# A helical minibinder against an Alkalibaculum DUF503 protein

The site on this DUF503 domain-containing protein from Alkalibaculum poses a problem of mixed chemistry. Its strands and adjoining loops expose nonpolar side chains among polar and charged groups, so a binder must cover the former without stranding the latter.

Target sequence: MVALICQVEMRIQDATTLKEKRSVVKSIIERTKKKHFISIIESDFQDFWQKSQLSFAFCSLNLKDADKKLNNILDYIESNPYIEVYDIQREEVHL

Starting binder, 67 residues: SRERARIPKKIIQALKADAQQELQNILRNMDDDDDDDDDDDADYAYLYALIISEYEAVLRVLDRLLA

All structures, and all verdicts on whether a mutation helps, hurts or preserves binding, come from computation rather than measurement.

## The central strands and their rim

Trial 1 introduces L15Y/A57G/R64Q. On binder helix 1, L15 packs against target S39, I41, S55 and F56, and its backbone hydrogen-bonds to S39. On helix 2, A57 rests on target C59 and R64 grazes target L95. Due to these mutations, the predicted interaction is severely undermined. Y15 hydrogen-bonds to the target backbone at S39 and A57 but leaves S55, while G57 and Q64 make only faint contacts. The larger ring may fit poorly, and glycine may destabilize the helix.

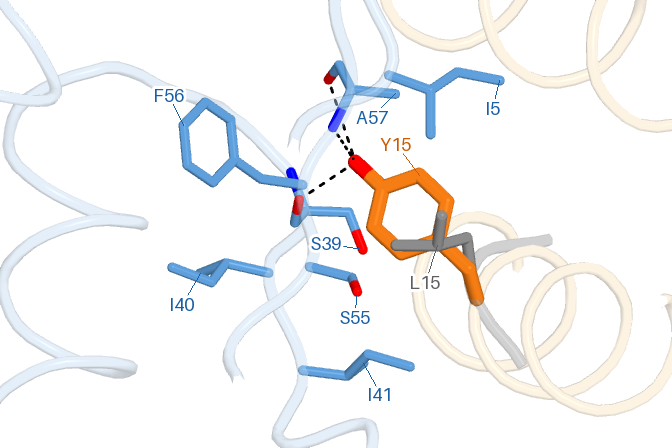
L15Y near target S39, I41, S55, F56 and A57, with the old side chain gray, the new one orange and target residues blue. Dashes in these pictures mark polar contacts in a single prediction; some don't hold up in repeat predictions, and the text doesn't count them.

Trial 2 combines L15V/D18E/E54Y. Besides the L15 contacts, this affects D18, which pairs with target K33 and hydrogen-bonds to target S39 and I40, and E54, which pairs with target K69. The model indicates that the combination probably impairs binding greatly. V15 loses target S39, E18 keeps its salt bridge but not its hydrogen bonds, and Y54 trades a salt bridge for target F37 and C59. The lost polar contacts may together explain the decline.

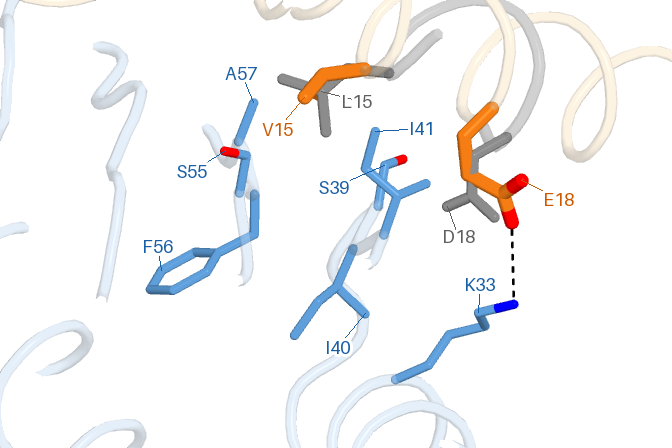
L15V and D18E near target K33, S39, I40, I41 and F56.

Trial 3 makes L65A, near the end of helix 2, where leucine packs on target V93. Against the target, this form is predicted to perform on a par with the best design so far, still the starting sequence. A65 only brushes target I5 and V93, suggesting that the leucine contact contributes little.

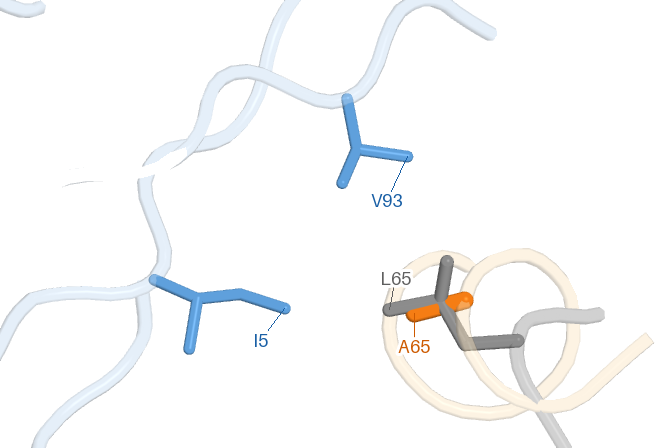
L65A near target I5 and V93.

## The target loop and the binder loop

Trial 4 makes Y55A. The tyrosine covers target F37 and I38 and hydrogen-bonds to the I38 backbone. The variant is expected to engage the target about as strongly as the best design so far. A55 has no persistent contact, but binder A19 gains a backbone hydrogen bond to target S39, which may compensate.

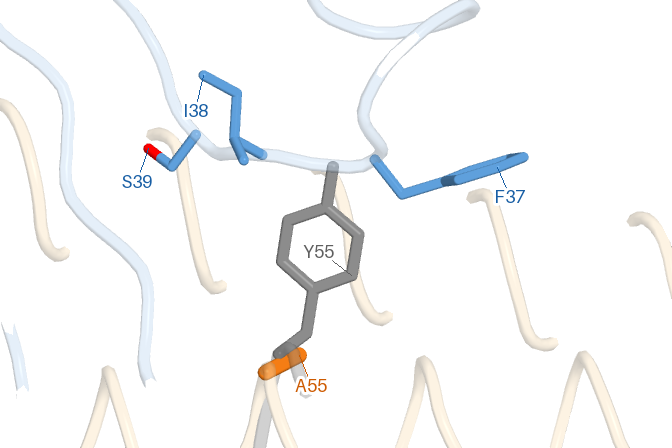
Y55A beside target F37, I38 and S39.

Trial 5 makes D37N in the binder's acidic loop, at a residue with no stable target contact. The computed interaction is undisturbed. N37 also stays clear of the target, so this charge appears unimportant to the interface.

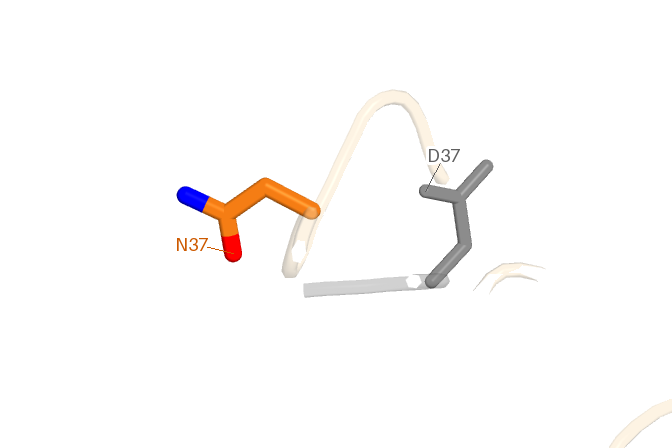
D37N, with the old binder laid onto the new pose and no target residue close enough to draw.

## Contacts along both helices

Trial 6 introduces I11M/E22N/V61M. I11 packs on target S43, E22 forms a salt bridge with target K33, and V61 sits against target A3, V93 and L95. In the model, these mutations probably impair binding. M11 adds target Q7 and S55, and M61 adds target I5, but N22 exchanges the salt bridge for a hydrogen bond to the target I38 backbone. Binder I7, I12 and L15 also lose some packing. The lost charge pair or crowding by the methionines could be responsible.

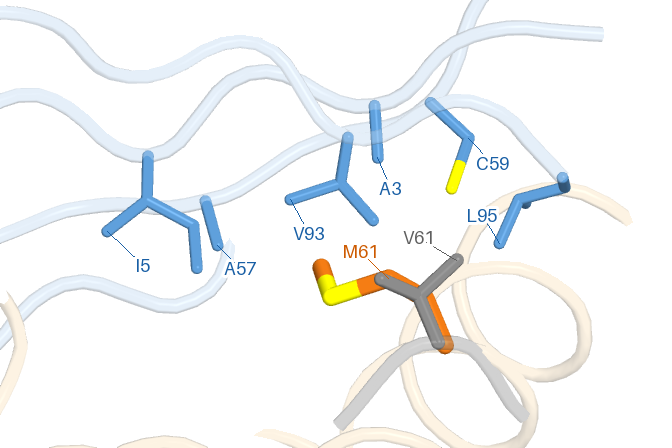
V61M among target A3, I5, V93 and L95.

Trial 7 makes Y55I, again replacing the ring that covers target F37 and I38. Against the target, this form has a predicted performance level with the best design so far. Like alanine, isoleucine finds no lasting contact, so the tyrosine seems dispensable in this pose.

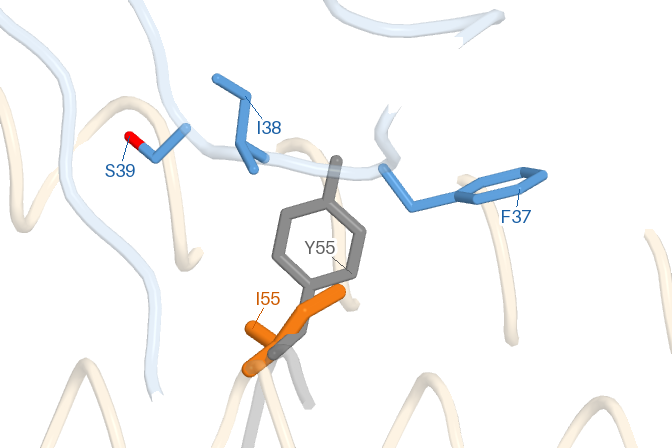
Y55I beside target F37, I38 and S39.

## The edge strand

Trial 8 makes L65R, replacing the leucine on target V93. The variant is predicted to engage the target more strongly than the best design so far, and is carried forward. R65 packs on target I5 and forms a salt bridge with target E91, which binder I7 now also contacts. Because alanine here was neutral, the gain plausibly comes from arginine's reach and charge rather than from removing leucine.

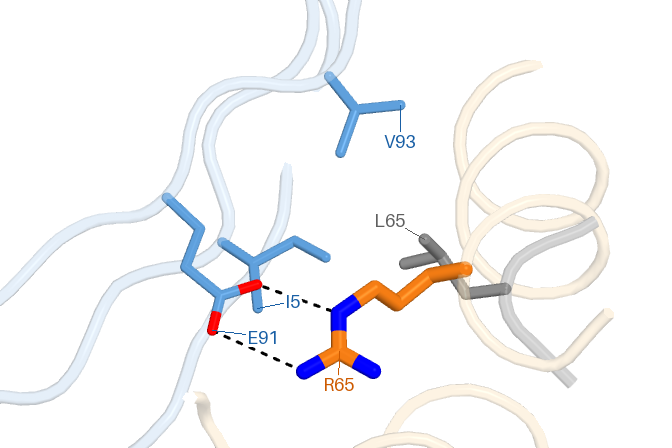
L65R near target I5, E91 and V93.

Trial 9 adds A5L/P8A/D63N. The A5 backbone hydrogen-bonds to target Q89, whereas P8 and D63 have no regular partners. Due to these mutations, the modelled interaction is reinforced, and all three are kept alongside L65R. L5 and N63 make no sustained contact, and A8 just reaches target I5 and E91. The pose shifts, however: binder R4 pairs with target E91, and I11 takes over from I7 on target I5 and Q7. Removing proline may let helix 1 settle differently, but no mutation is isolated.

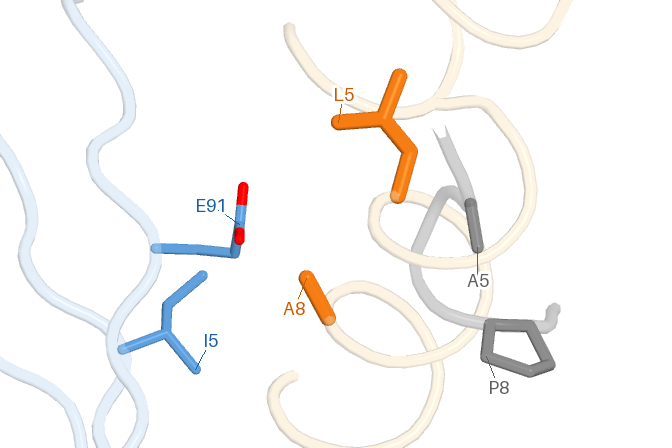
A5L and P8A near target I5 and E91, with the old binder laid onto the new pose.

## The central strands and the lysine rim

Trial 10 introduces I7E/D18S/Y44F. I7 now only grazes target Q7, Y44 packs on target F37, and D18 pairs with target K33 while contacting target S39 and I41. By computation, the set probably makes no difference to binding. E7 remains marginal and F44 preserves the ring contact, while S18 gives up the salt bridge and hydrogen bond. Binder E22, another partner of target K33, may make this tolerable.

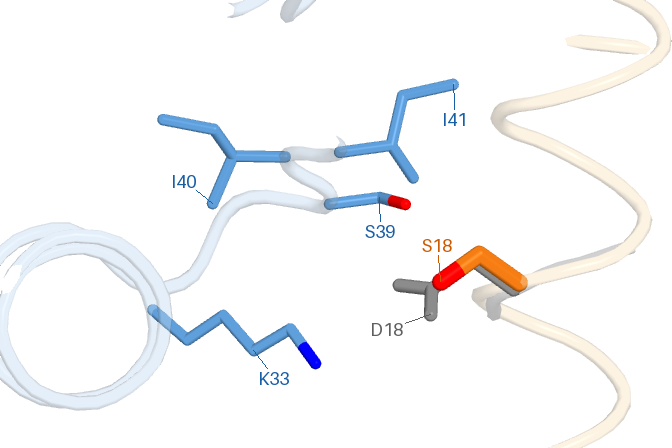
D18S near target K33, S39, I40 and I41.

Trial 11 combines L15A/E22Q/V61F. L15 now lies against target S39, I40, I41, F56 and A57, E22 pairs with target K33, and V61 packs on target V93 and L95. Against the target, this form is predicted to perform far worse than the best design so far. A15 retains only its backbone hydrogen bond, Q22 loses the salt bridge, and F61 keeps valine's partners. Emptying the central patch is a likely cause, although the other mutations may contribute.

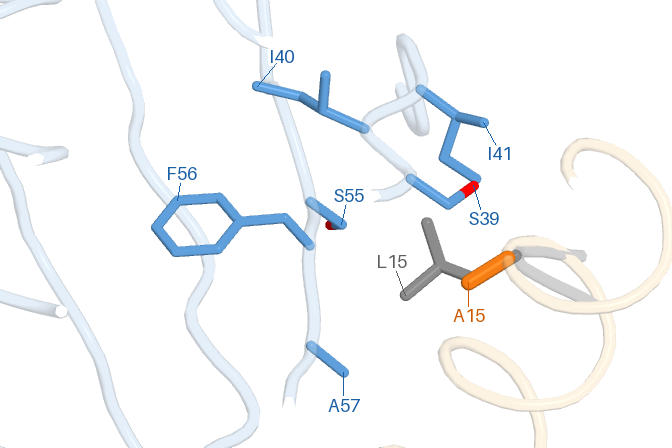
L15A over target S39, I40, I41, F56 and A57.

## The binder loop and the F37 flank

Trial 12 makes D35E, at a binder loop position with no consistent target contact. The variant is expected to engage the target as strongly as the best design so far. E35 preserves the charge and likewise finds no partner.

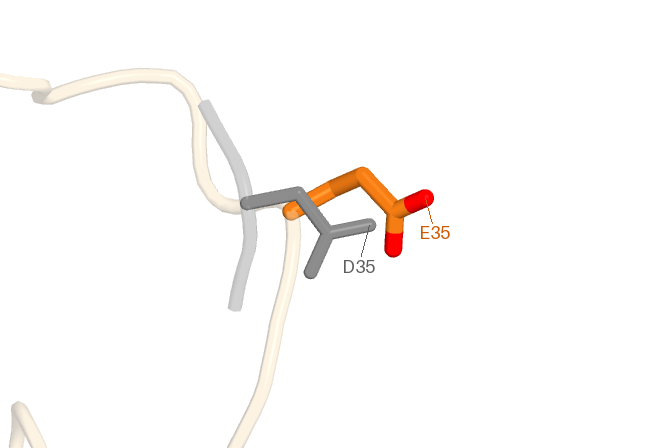
D35E, with no target residue close enough to draw.

Trial 13 makes L47V on helix 2, where leucine packs on target F37. The predicted interaction is undisturbed. The shorter valine scarcely reaches F37, while binder I51 gains packing on target I38, perhaps offsetting the loss.

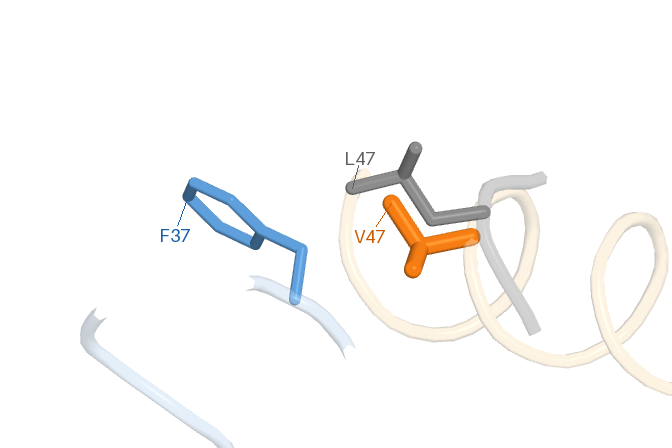
L47V beside target F37.

Trial 14 makes I51M, replacing a residue in light contact with target F37 and I38. In the model, this probably makes no difference to binding. M51 packs on target F37, I38 and S39, so extra coverage of this loop apparently earns little.

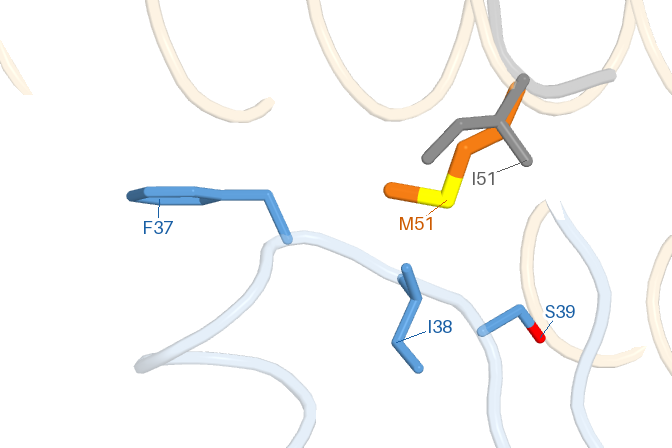
I51M beside target F37, I38 and S39.

## The face of helix 1

Trial 15 makes I7T, at the residue that skims target Q7. Against the target, this form is computed to match the best design so far. T7 is equally peripheral, consistent with the tolerance of glutamate here in trial 10.

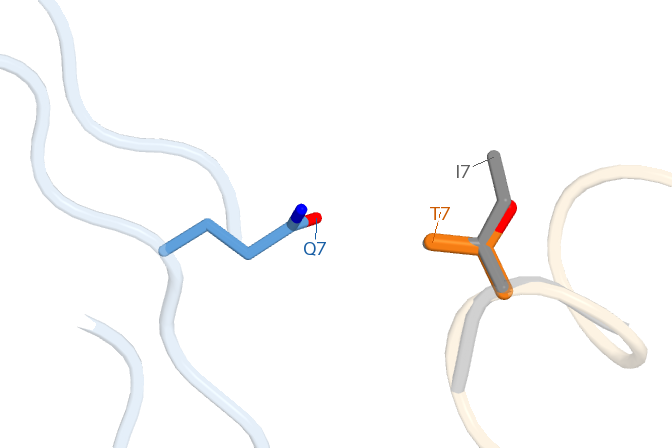
I7T near target Q7.

Trial 16 introduces A8V/L15F/E22F. A8 lightly touches target I5 and E91, L15 occupies the central patch, and E22 pairs with target K33. The variant is predicted to engage the target much less strongly than the best design so far. V8 packs on target I5 and E91, and F15 keeps leucine's packing partners but loses the backbone hydrogen bond. F22 loses contact and binder D18 also disengages, removing both salt bridges to target K33. The bulkier residues may displace helix 1.

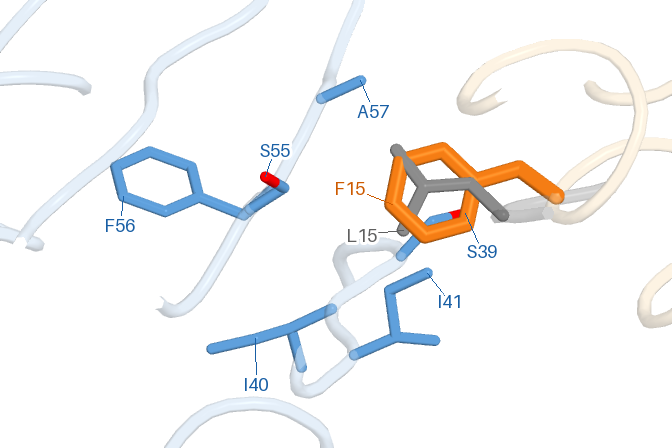
L15F over target S39, I40, I41, F56 and A57.

Trial 17 makes R6K, at a position with no steady partner on the target. The modelled interaction is undisturbed. K6 conserves the charge and also remains outside the interface.

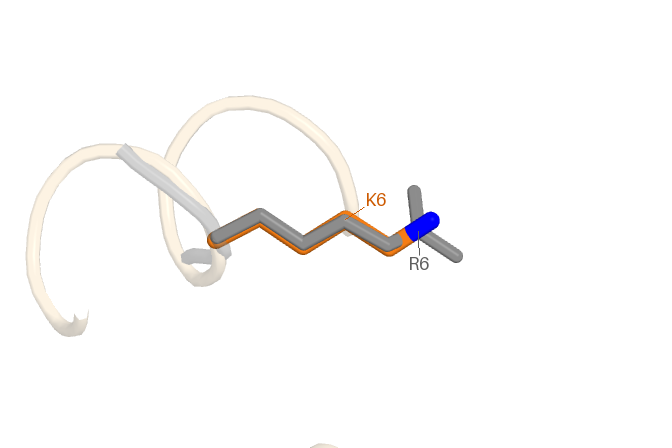
R6K, with no target residue close enough to draw.

## What the target wants

The best design overall comes from trial 9 and carries A5L/P8A/D63N/L65R. It is predicted to bind better than the start, with a confidently modelled interface.

Final sequence: SRERLRIAKKIIQALKADAQQELQNILRNMDDDDDDDDDDDADYAYLYALIISEYEAVLRVLNRRLA

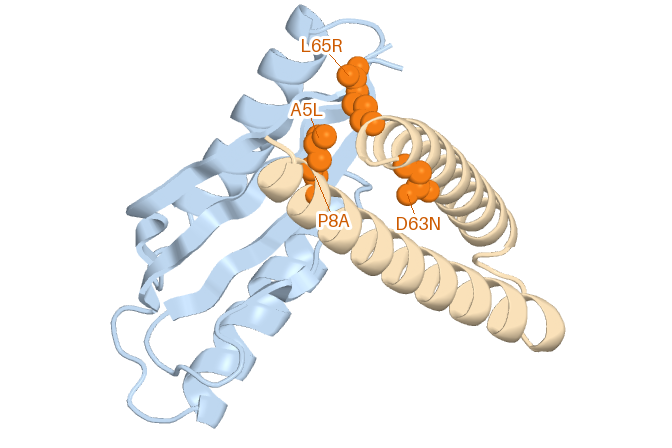
The final complex, with the target pale blue, the binder pale orange and side chains that differ from the start as orange spheres.

The predictions favor leucine at binder position 15, over target S39, I40, I41, F56 and A57. Every variant with a smaller or aromatic residue there fares far worse, although each carries other mutations. Aliphatic side chains complete the nonpolar face, with binder I11 and I12 on target I5, and binder V58 and V61 around target V93 and L95.

They also favor complementary charges at the edges. Target K33 pairs with binder D18 and E22. Losing D18 is tolerated in one combination, whereas every combination replacing E22 fares worse. Near target E91, L65R is the only single mutation predicted to help, though in the final pose binder R4 supplies that salt bridge and R65 is no longer a main contact.

Binder positions 6, 7, 35, 37, 47 and 51 tolerate the substitutions tried, as does 55 in the starting pose. The models argue against resizing L15, stripping the acidic partners from target K33, or assuming that more contacts mean tighter binding.